A binding site that mixes aromatic rings, prolines, exposed backbone and charged side chains poses several chemical problems at once. A partner must cover the nonpolar patches while compensating each polar group for the water it displaces. Here the site belonged to an RNase H type-1 domain-containing protein from Microthlaspi erraticum, and the partner was a helical minibinder of 65 residues.

Target sequence: MDVMESAIAEARTWAAAQTVVERVNLDCSTQLRHVPLGECCQIDGAWKALECRAGLGWYNFDPESGSTLVGSSNLRRGLSPLQTELEALVWAMQSMLVQNKRRMNFQIDCAPLVTMVSKPAEWQAFAILLDEVEKCRRMFQAFSLSHIPRTKNTKADKLARIARDQPHDVYYINSIPPVLLPEPV

Starting binder sequence: QRLSDEQWDELEFAVYIKMYRYPELLESDDPEGREFRRNVRRYEDYRESGDATEAAYRELLDFFQ

The two are predicted to dock like this:
Amino acid sequence: MDVMESAIAEARTWAAAQTVVERVNLDCSTQLRHVPLGECCQIDGAWKALECRAGLGWYNFDPESGSTLVGSSNLRRGLSPLQTELEALVWAMQSMLVQNKRRMNFQIDCAPLVTMVSKPAEWQAFAILLDEVEKCRRMFQAFSLSHIPRTKNTKADKLARIARDQPHDVYYINSIPPVLLPEPV
Amino acid sequence: QRLSDEQWDELEFAVYIKMYRYPELLESDDPEGREFRRNVRRYEDYRESGDATEAAYRELLDFFQ
């Protein structure tokens, strides 16, 4: 069975649920600074009008174990950068579920995507993908999607851009970043 | 000199919403389509370099609004 086809078919149920407003922001109002609680997955899509491929990237970090996992893949470029960002979100959610990670805080630097996920009925062109997001969301025990600044999303951005720029198909999931990934600054 | 995160978000929103509403501009052969793609390329270049000026930001925002 094609994992992508299965993922797309499952997106429909998520569109009926609220996904952004209920960020699991564990506000520790005690003397502690805001400490990230729970596992996170940063996401980015890389799209250019003149390129043949678009890139998808995600970076997963578990603060309890210190473990990391990265994803980097490409696919045929569509006509919309918003589609690419949404495809990256779907792939990241599917990847986390395949890893049995059912409690996850997803983070993305594309503000239009967060708006689109919060009001899916207004974005008919992406109904199939938004349905898949909803289907995946319901499979999580705890889920959030929040916006982060681009400067805080450099790892996912680099993973997406590296894959986009390859002259061949890329599908990479590993705890070690791909060889061509630039070092973080 | 560098744009703020809020300026980048506002510009990205304008670019992406314009593409959503007028997807044909990415492929049309008329002068409007060519100008649209040229400005998309300018945006893409600035996004990757991070070195957009305030003047470039205003020009692009005005174009994409």

All structures, and all verdicts on whether binding rose, fell or held steady, were computed rather than measured. Each candidate was made by changing the binder in the running best and was then compared with it.

## Candidate 1: R47F + E48Q

R47F + E48Q ranked worse than the starting design. In the binder's third helix, E48 had formed salt bridges with target K48 and R164, while R47 had hydrogen-bonded through its backbone to target R150, despite their like charges. Phenylalanine removed that possible repulsion, but neutral glutamine could not preserve the salt bridges. The candidate could not be placed reliably on the target, so its own contacts were unknown.

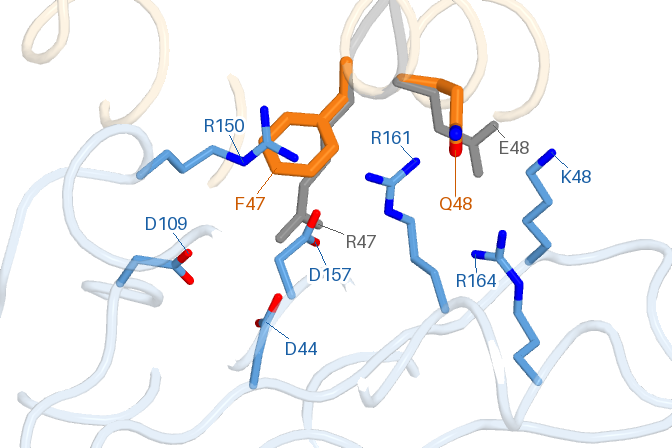
R47F + E48Q is overlaid on the earlier pose near target K48, R150 and R164, with old side chains gray, new ones orange and target residues blue. Throughout, dashed lines are the polar contacts of just the one model drawn; the description keeps to bonds found in a majority of the models.

## Candidate 2: D5Y + I17H

D5Y + I17H was also computed to be unfavorable. Both positions lay in the binder's first helix, where D5 had rested against target P149 and I17 against target W123. No dependable model of the complex emerged. Histidine may have been too polar a neighbor for the tryptophan ring, although the bulky tyrosine could equally have been responsible.

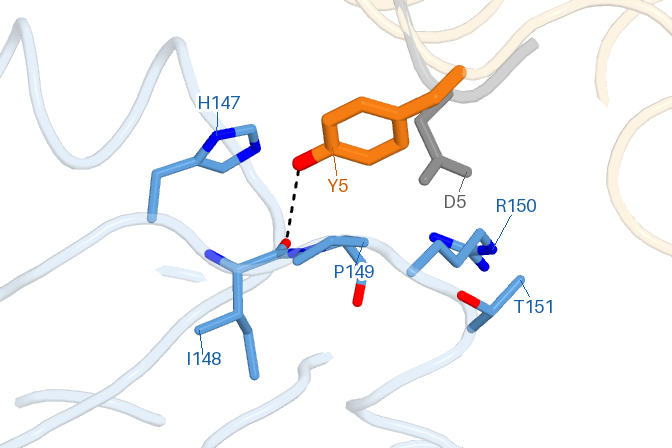
D5Y is shown near target H147, P149 and R150.

## Candidate 3: L26V + R47Y + E48Y

L26V + R47Y + E48Y was inferior by the score. Valine shortened a side chain in the binder's second helix that had reached target W47, and the tyrosines put large rings where charged residues had faced target K48, R150 and R164. The binding arrangement was uncertain. As in candidate 1, the acid at binder position 48 was gone, but so was the arginine beside it.

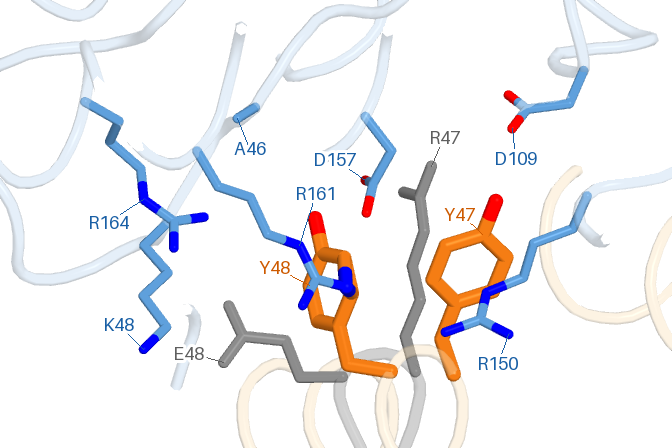
R47Y + E48Y is shown with target K48, D109, R150 and R164.

## Candidate 4: V40Y + E48P

V40Y + E48P was expected to hurt binding, and the starting design remained the running best. Binder V40, in the third helix, had only grazed target A49, and tyrosine demanded much more room. Proline at position 48 removed the charge that had paired with target K48 and R164, along with a backbone hydrogen-bond donor of the helix. Without a trustworthy pose, these possible costs could not be separated.

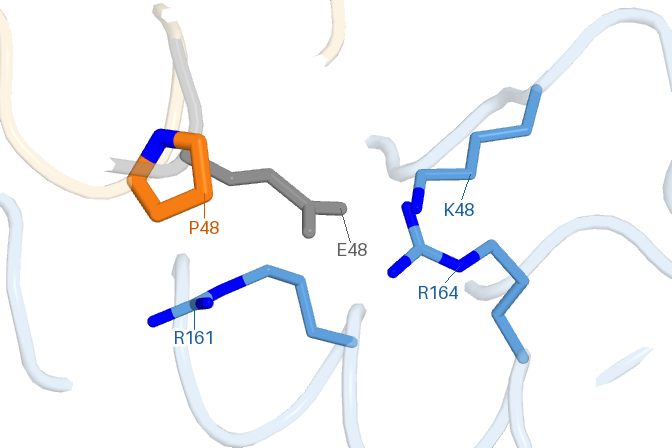
E48P is overlaid on the earlier pose beside target K48, R161 and R164.

## Candidate 5: E27Q + R41E

E27Q + R41E ranked far better and became the running best. In the binder's second helix, Q27 merely brushed target L79, as the glutamate had. In the third, E41 settled against target L50, which the arginine had scarcely reached.

Unchanged binder residues also gained contacts: W8 met target R150, E44 met target W47, and R47 formed a salt bridge with target D109. The benefit may therefore have come from better seating of the whole binder, though neither change was tested alone.

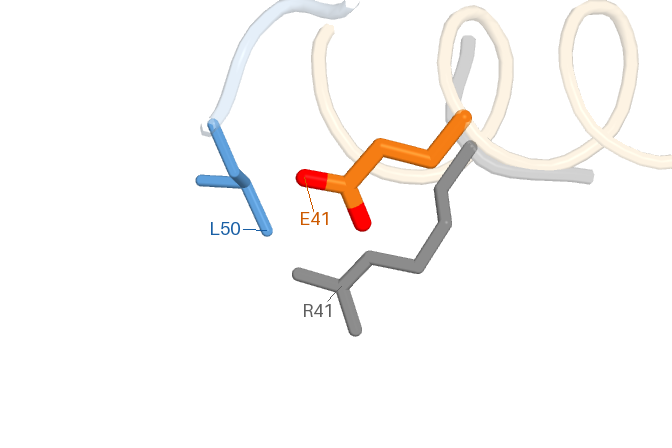
R41E is shown beside target L50.

## Candidate 6: F13W + I17K + M19Y

F13W + I17K + M19Y was computed to be strongly unfavorable. The changes altered a nonpolar stretch of the binder's first helix, where F13 had lain against target P112, I17 against W123, and M19 against W47 and P81. The modelling found no convincing placement for this candidate. Larger rings may have crowded the surface, and lysine may have brought a charge where it was costly to bury.

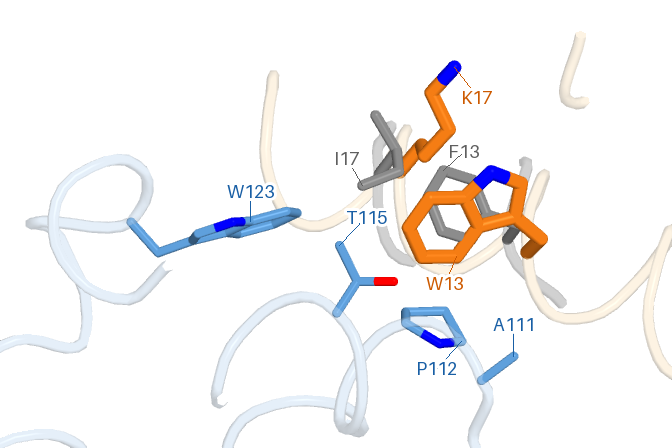
F13W + I17K is shown with target A111, P112, T115 and W123.

## Candidate 7: D9E + Y20N

D9E + Y20N ranked far worse and was set aside. In the binder's first helix, position 9 exchanged a hydrogen bond to target H147 for contact with A111. Y20 had covered target W123, A125 and F126 and hydrogen-bonded to the backbone of Q124 and A125. Asparagine retained those bonds and added one to the E122 backbone, but kept only W123 as a packing partner.

The binder also shifted. Its F13, Y16 and Q27 gained contact with target T115, W123 and L79, respectively, while its W8, Y16 and M19 lost target R150, P81 and W47. The added polar bonding apparently did not compensate for the rearrangement.

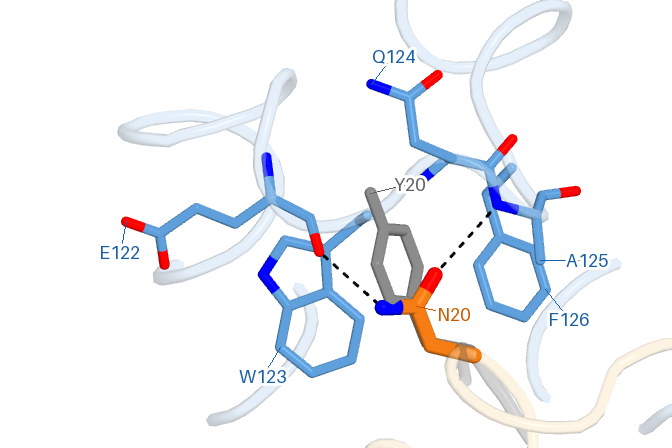
Y20N is shown beside target residues E122 through F126, with the old binder overlaid on the new pose.

## Candidate 8: D9E + E44S

D9E + E44S was superior by the score and was carried forward. This time binder E9, longer than aspartate by a methylene group, kept the hydrogen bond to target H147 while lying against both H147 and A111. In the third helix, S44 gave up the glutamate's bond to the target A49 backbone and only skimmed W47 and K48.

Elsewhere, binder E12 gained a hydrogen bond to the target A111 backbone, F13 reached target T115 and L26 reached target L79, although W8 lost target R150. The smaller serine may have let the helices settle more closely.

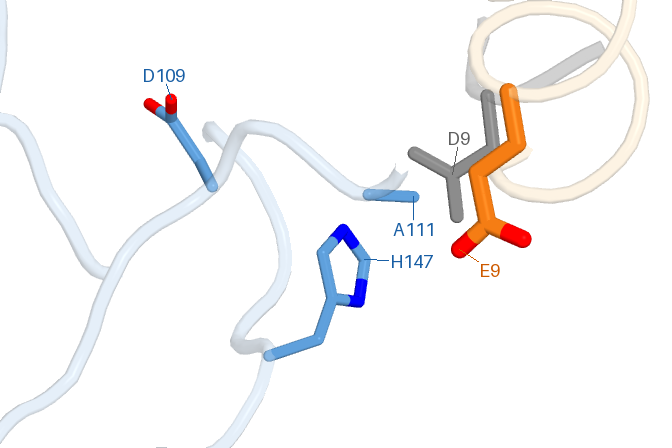
D9E is shown with target D109, A111 and H147.

## Candidate 9: Y20N + S49N

Y20N + S49N was expected to help binding and became the running best. Binder N20 again hydrogen-bonded to the backbone of target E122, Q124 and A125, but now also preserved contact with W123, A125 and F126. Position 49, in the third helix, had no persistent partner before or after. Binder M19 and L26 gained target S80, and P23 gained target A125, while E9 lost target H147 and E12 lost target C110.

An amide can both donate and accept hydrogen bonds, which suits an exposed loop backbone. Yet candidate 7 had carried the same asparagine, without S44 and N49, so its value seemed to depend on the rest of the binder.

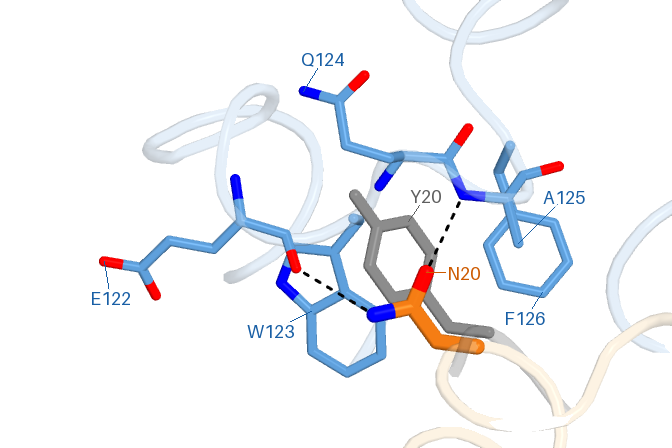
Y20N is shown with target E122, W123, Q124, A125 and F126, with the old binder overlaid on the new pose.

## Candidate 10: Q1M + E41N + E48V

Q1M + E41N + E48V was far inferior by the score. The binder's first residue stayed clear of the target, and N41 rested against target A49 as E41 by then did. The clearest difference was at binder position 48. Glutamate had lain against target R161 and formed a salt bridge with R164, whereas valine made only glancing contact with these and with W47 and R150. Losing the charge pair was the likeliest cost.

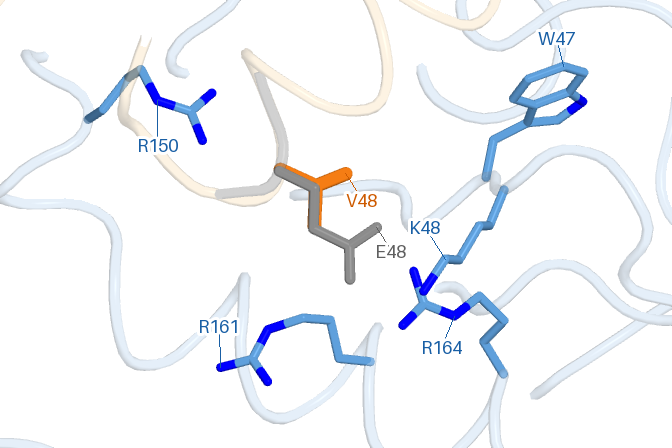
E48V is shown among target W47, R150, R161 and R164.

## Candidate 11: I17T + E48L + G50L

I17T + E48L + G50L was computed to be highly unfavorable. Threonine offered less nonpolar surface to target W123 than isoleucine had, and leucine at binder position 48 could not pair with target R164. G50L added bulk to a binder loop that had just skirted target R150. The model left the binder's position unresolved, and any of the changes might have contributed.

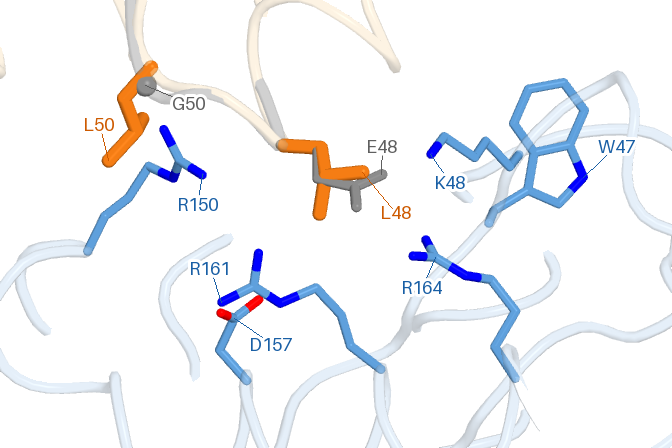
E48L + G50L is overlaid on the earlier pose near target R150, R161 and R164.

## Candidate 12: E12D + I17M + E35R

E12D + I17M + E35R ranked better and replaced the running best. In the binder's first helix, D12 remained against target P112 and M17 against target W123. Position 35, in the third helix, made no lasting target contact with either charge. Flexible, nonpolar methionine can mold itself to an aromatic ring, but the unchanged contacts did not explain the gain.

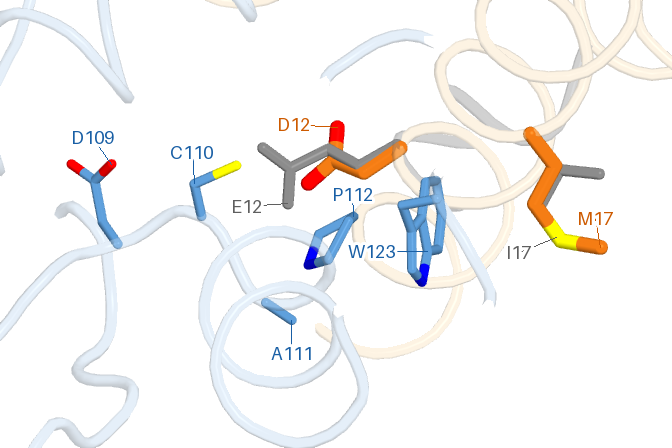
E12D + I17M is shown with target A111, P112 and W123.

## Candidate 13: F13L + E48D

F13L + E48D was expected to hurt binding greatly, although both changes looked conservative. Binder F13 had spanned target A111, P112 and T115, whereas leucine kept only P112 and picked up W123. Binder D48 retained the salt bridges that E48 now made with target K48, R161 and R164, but lost a backbone hydrogen bond to R150 and the packing against R161.

Binder Y16 gained target W123, while L26 and V40 lost target S80 and W47. Preserving charge and nonpolar character was not enough, suggesting that length or shape also mattered.

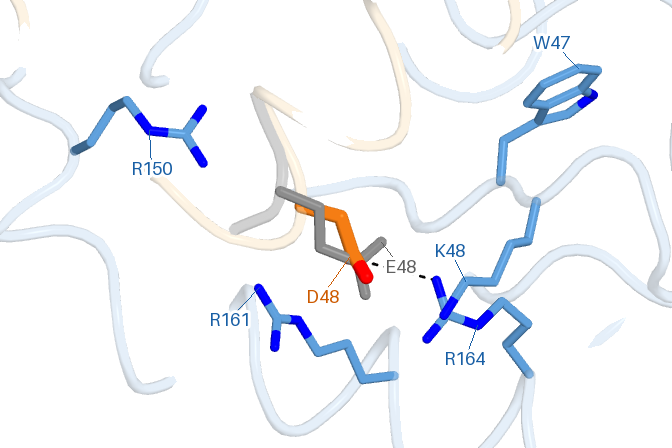
E48D is shown among target K48, R150, R161 and R164.

## Candidate 14: E41K + E48R

E41K + E48R ranked far below the running best. Both changes reversed charges on the binder's third helix, where E41 had adjoined target A49 and E48 had engaged target K48, R161 and R164. Arginine facing that basic cluster would probably be repelled, although no credible pose was available to show it.

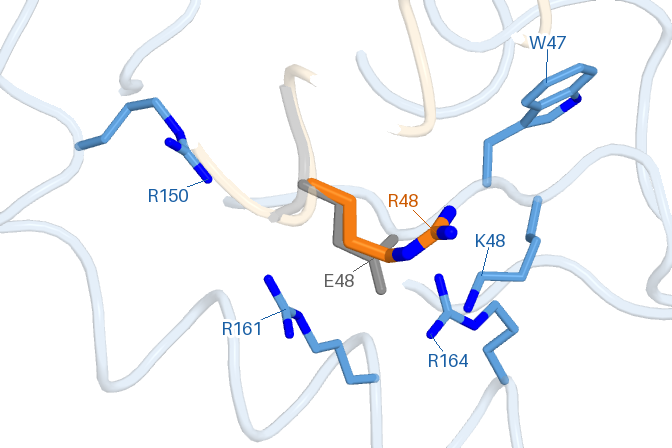
E48R is overlaid on the earlier pose beside target K48, R161 and R164.

## Candidate 15: D12N + P23A + E48Y

D12N + P23A + E48Y was markedly inferior by the score. Asparagine neutralized the binder residue beside target P112, and alanine replaced the rigid ring that had met target A125 from the second helix. Tyrosine again deprived the target's basic cluster of its acidic partner. As with candidate 3, which shared E48Y, the complex could not be modelled with assurance.

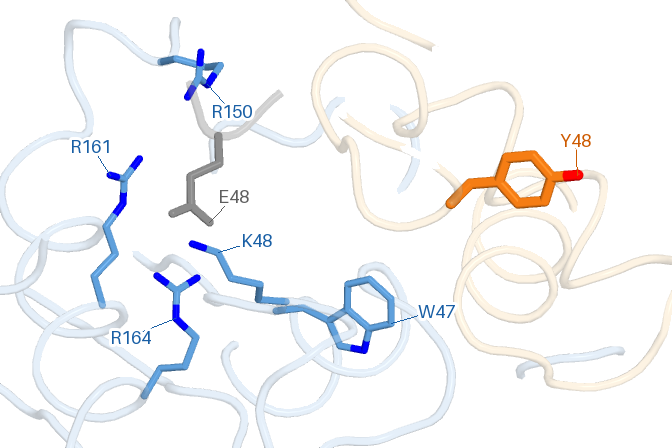
E48Y is overlaid on the earlier pose near target K48, R161 and R164.

## Candidate 16: L26T + Q27L

L26T + Q27L was computed to be unfavorable. In the binder's second helix, L26 had covered target L79 and S80, but the shorter, more polar threonine made only slight contact with L79. Leucine at position 27 met target L79 as glutamine had. Moving the leucine along the helix thus apparently failed to replace the lost coverage.

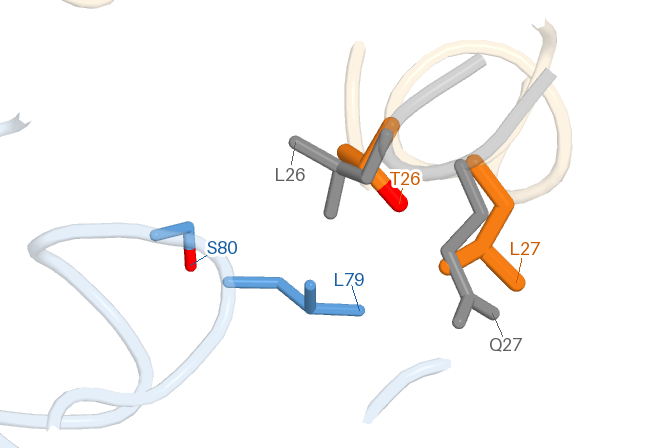
L26T + Q27L is shown beside target L79 and S80.

## Candidate 17: F13M + N20D

F13M + N20D ranked far worse. Like leucine before it, methionine at binder position 13 touched target P112 and W123 but lost A111 and T115. Binder D20 still bonded to the backbone of target Q124 and A125, but lost the bond to E122 and traded F126 contact for A125. Binder L26 also lost target S80. Aspartate lacks the amide's hydrogen-bond donor, which plausibly explained the missing bond, though either change could have driven the decline.

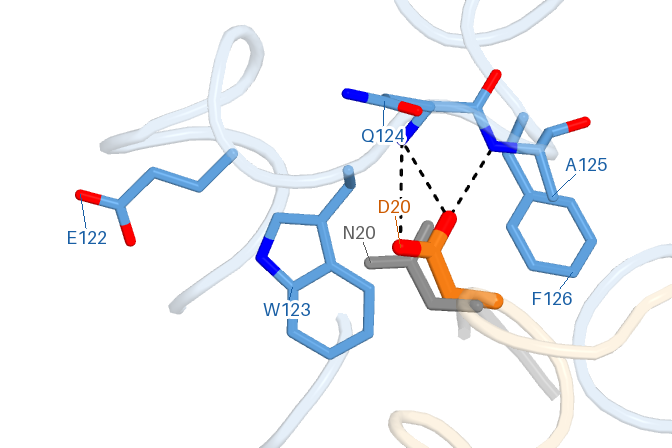
N20D is shown with target E122, Q124, A125 and F126.

## The resulting design

Candidate 12 was the best overall. It carried D9E + E12D + I17M + Y20N + E27Q + E35R + R41E + E44S + S49N, ranked far better than the starting design, and had a confidently predicted interface.

Final binder sequence: QRLSDEQWEELDFAVYMKMNRYPELLQSDDPEGRRFRRNVERYSDYRENGDATEAAYRELLDFFQ

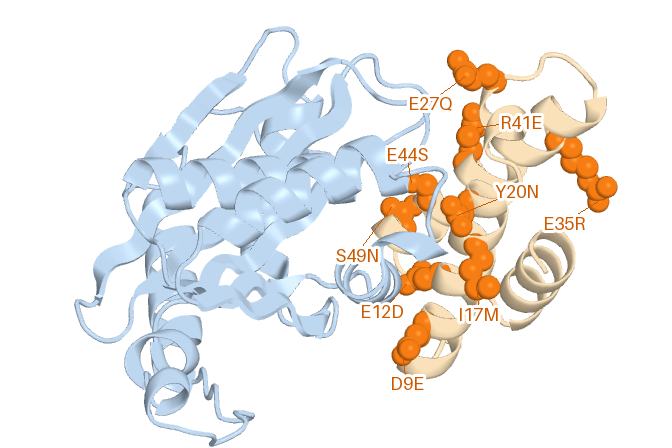
The final complex is shown with the target pale blue, the binder pale orange and the side chains that differ from the start as orange spheres.

## What the predictions favored

The predictions favored a largely nonpolar first helix face, with binder F13 across target A111, P112 and T115, Y16 against L82, C110 and P112, and M17 on W123. The flanking binder residues E9 and D12 met target A111 and P112. An amide at binder position 20 suited the backbone of target E122, Q124 and A125, though only in the right surroundings. In the second helix, binder P23 met target A125 and L26 covered target L79 and S80.

In the third helix, the favored arrangement placed binder V40 and a small S44 against target W47, E41 beside target A49, and R47 in a salt bridge with target D109. The most consistent preference was for glutamate at binder position 48, facing target K48, R161 and R164. Every candidate that replaced it ranked worse, even with aspartate, although each carried other changes too.

With the same caution, the predictions argued against replacing binder F13, putting polar or charged residues at position 17, shortening L26, or exchanging the amide at position 20 for an acid.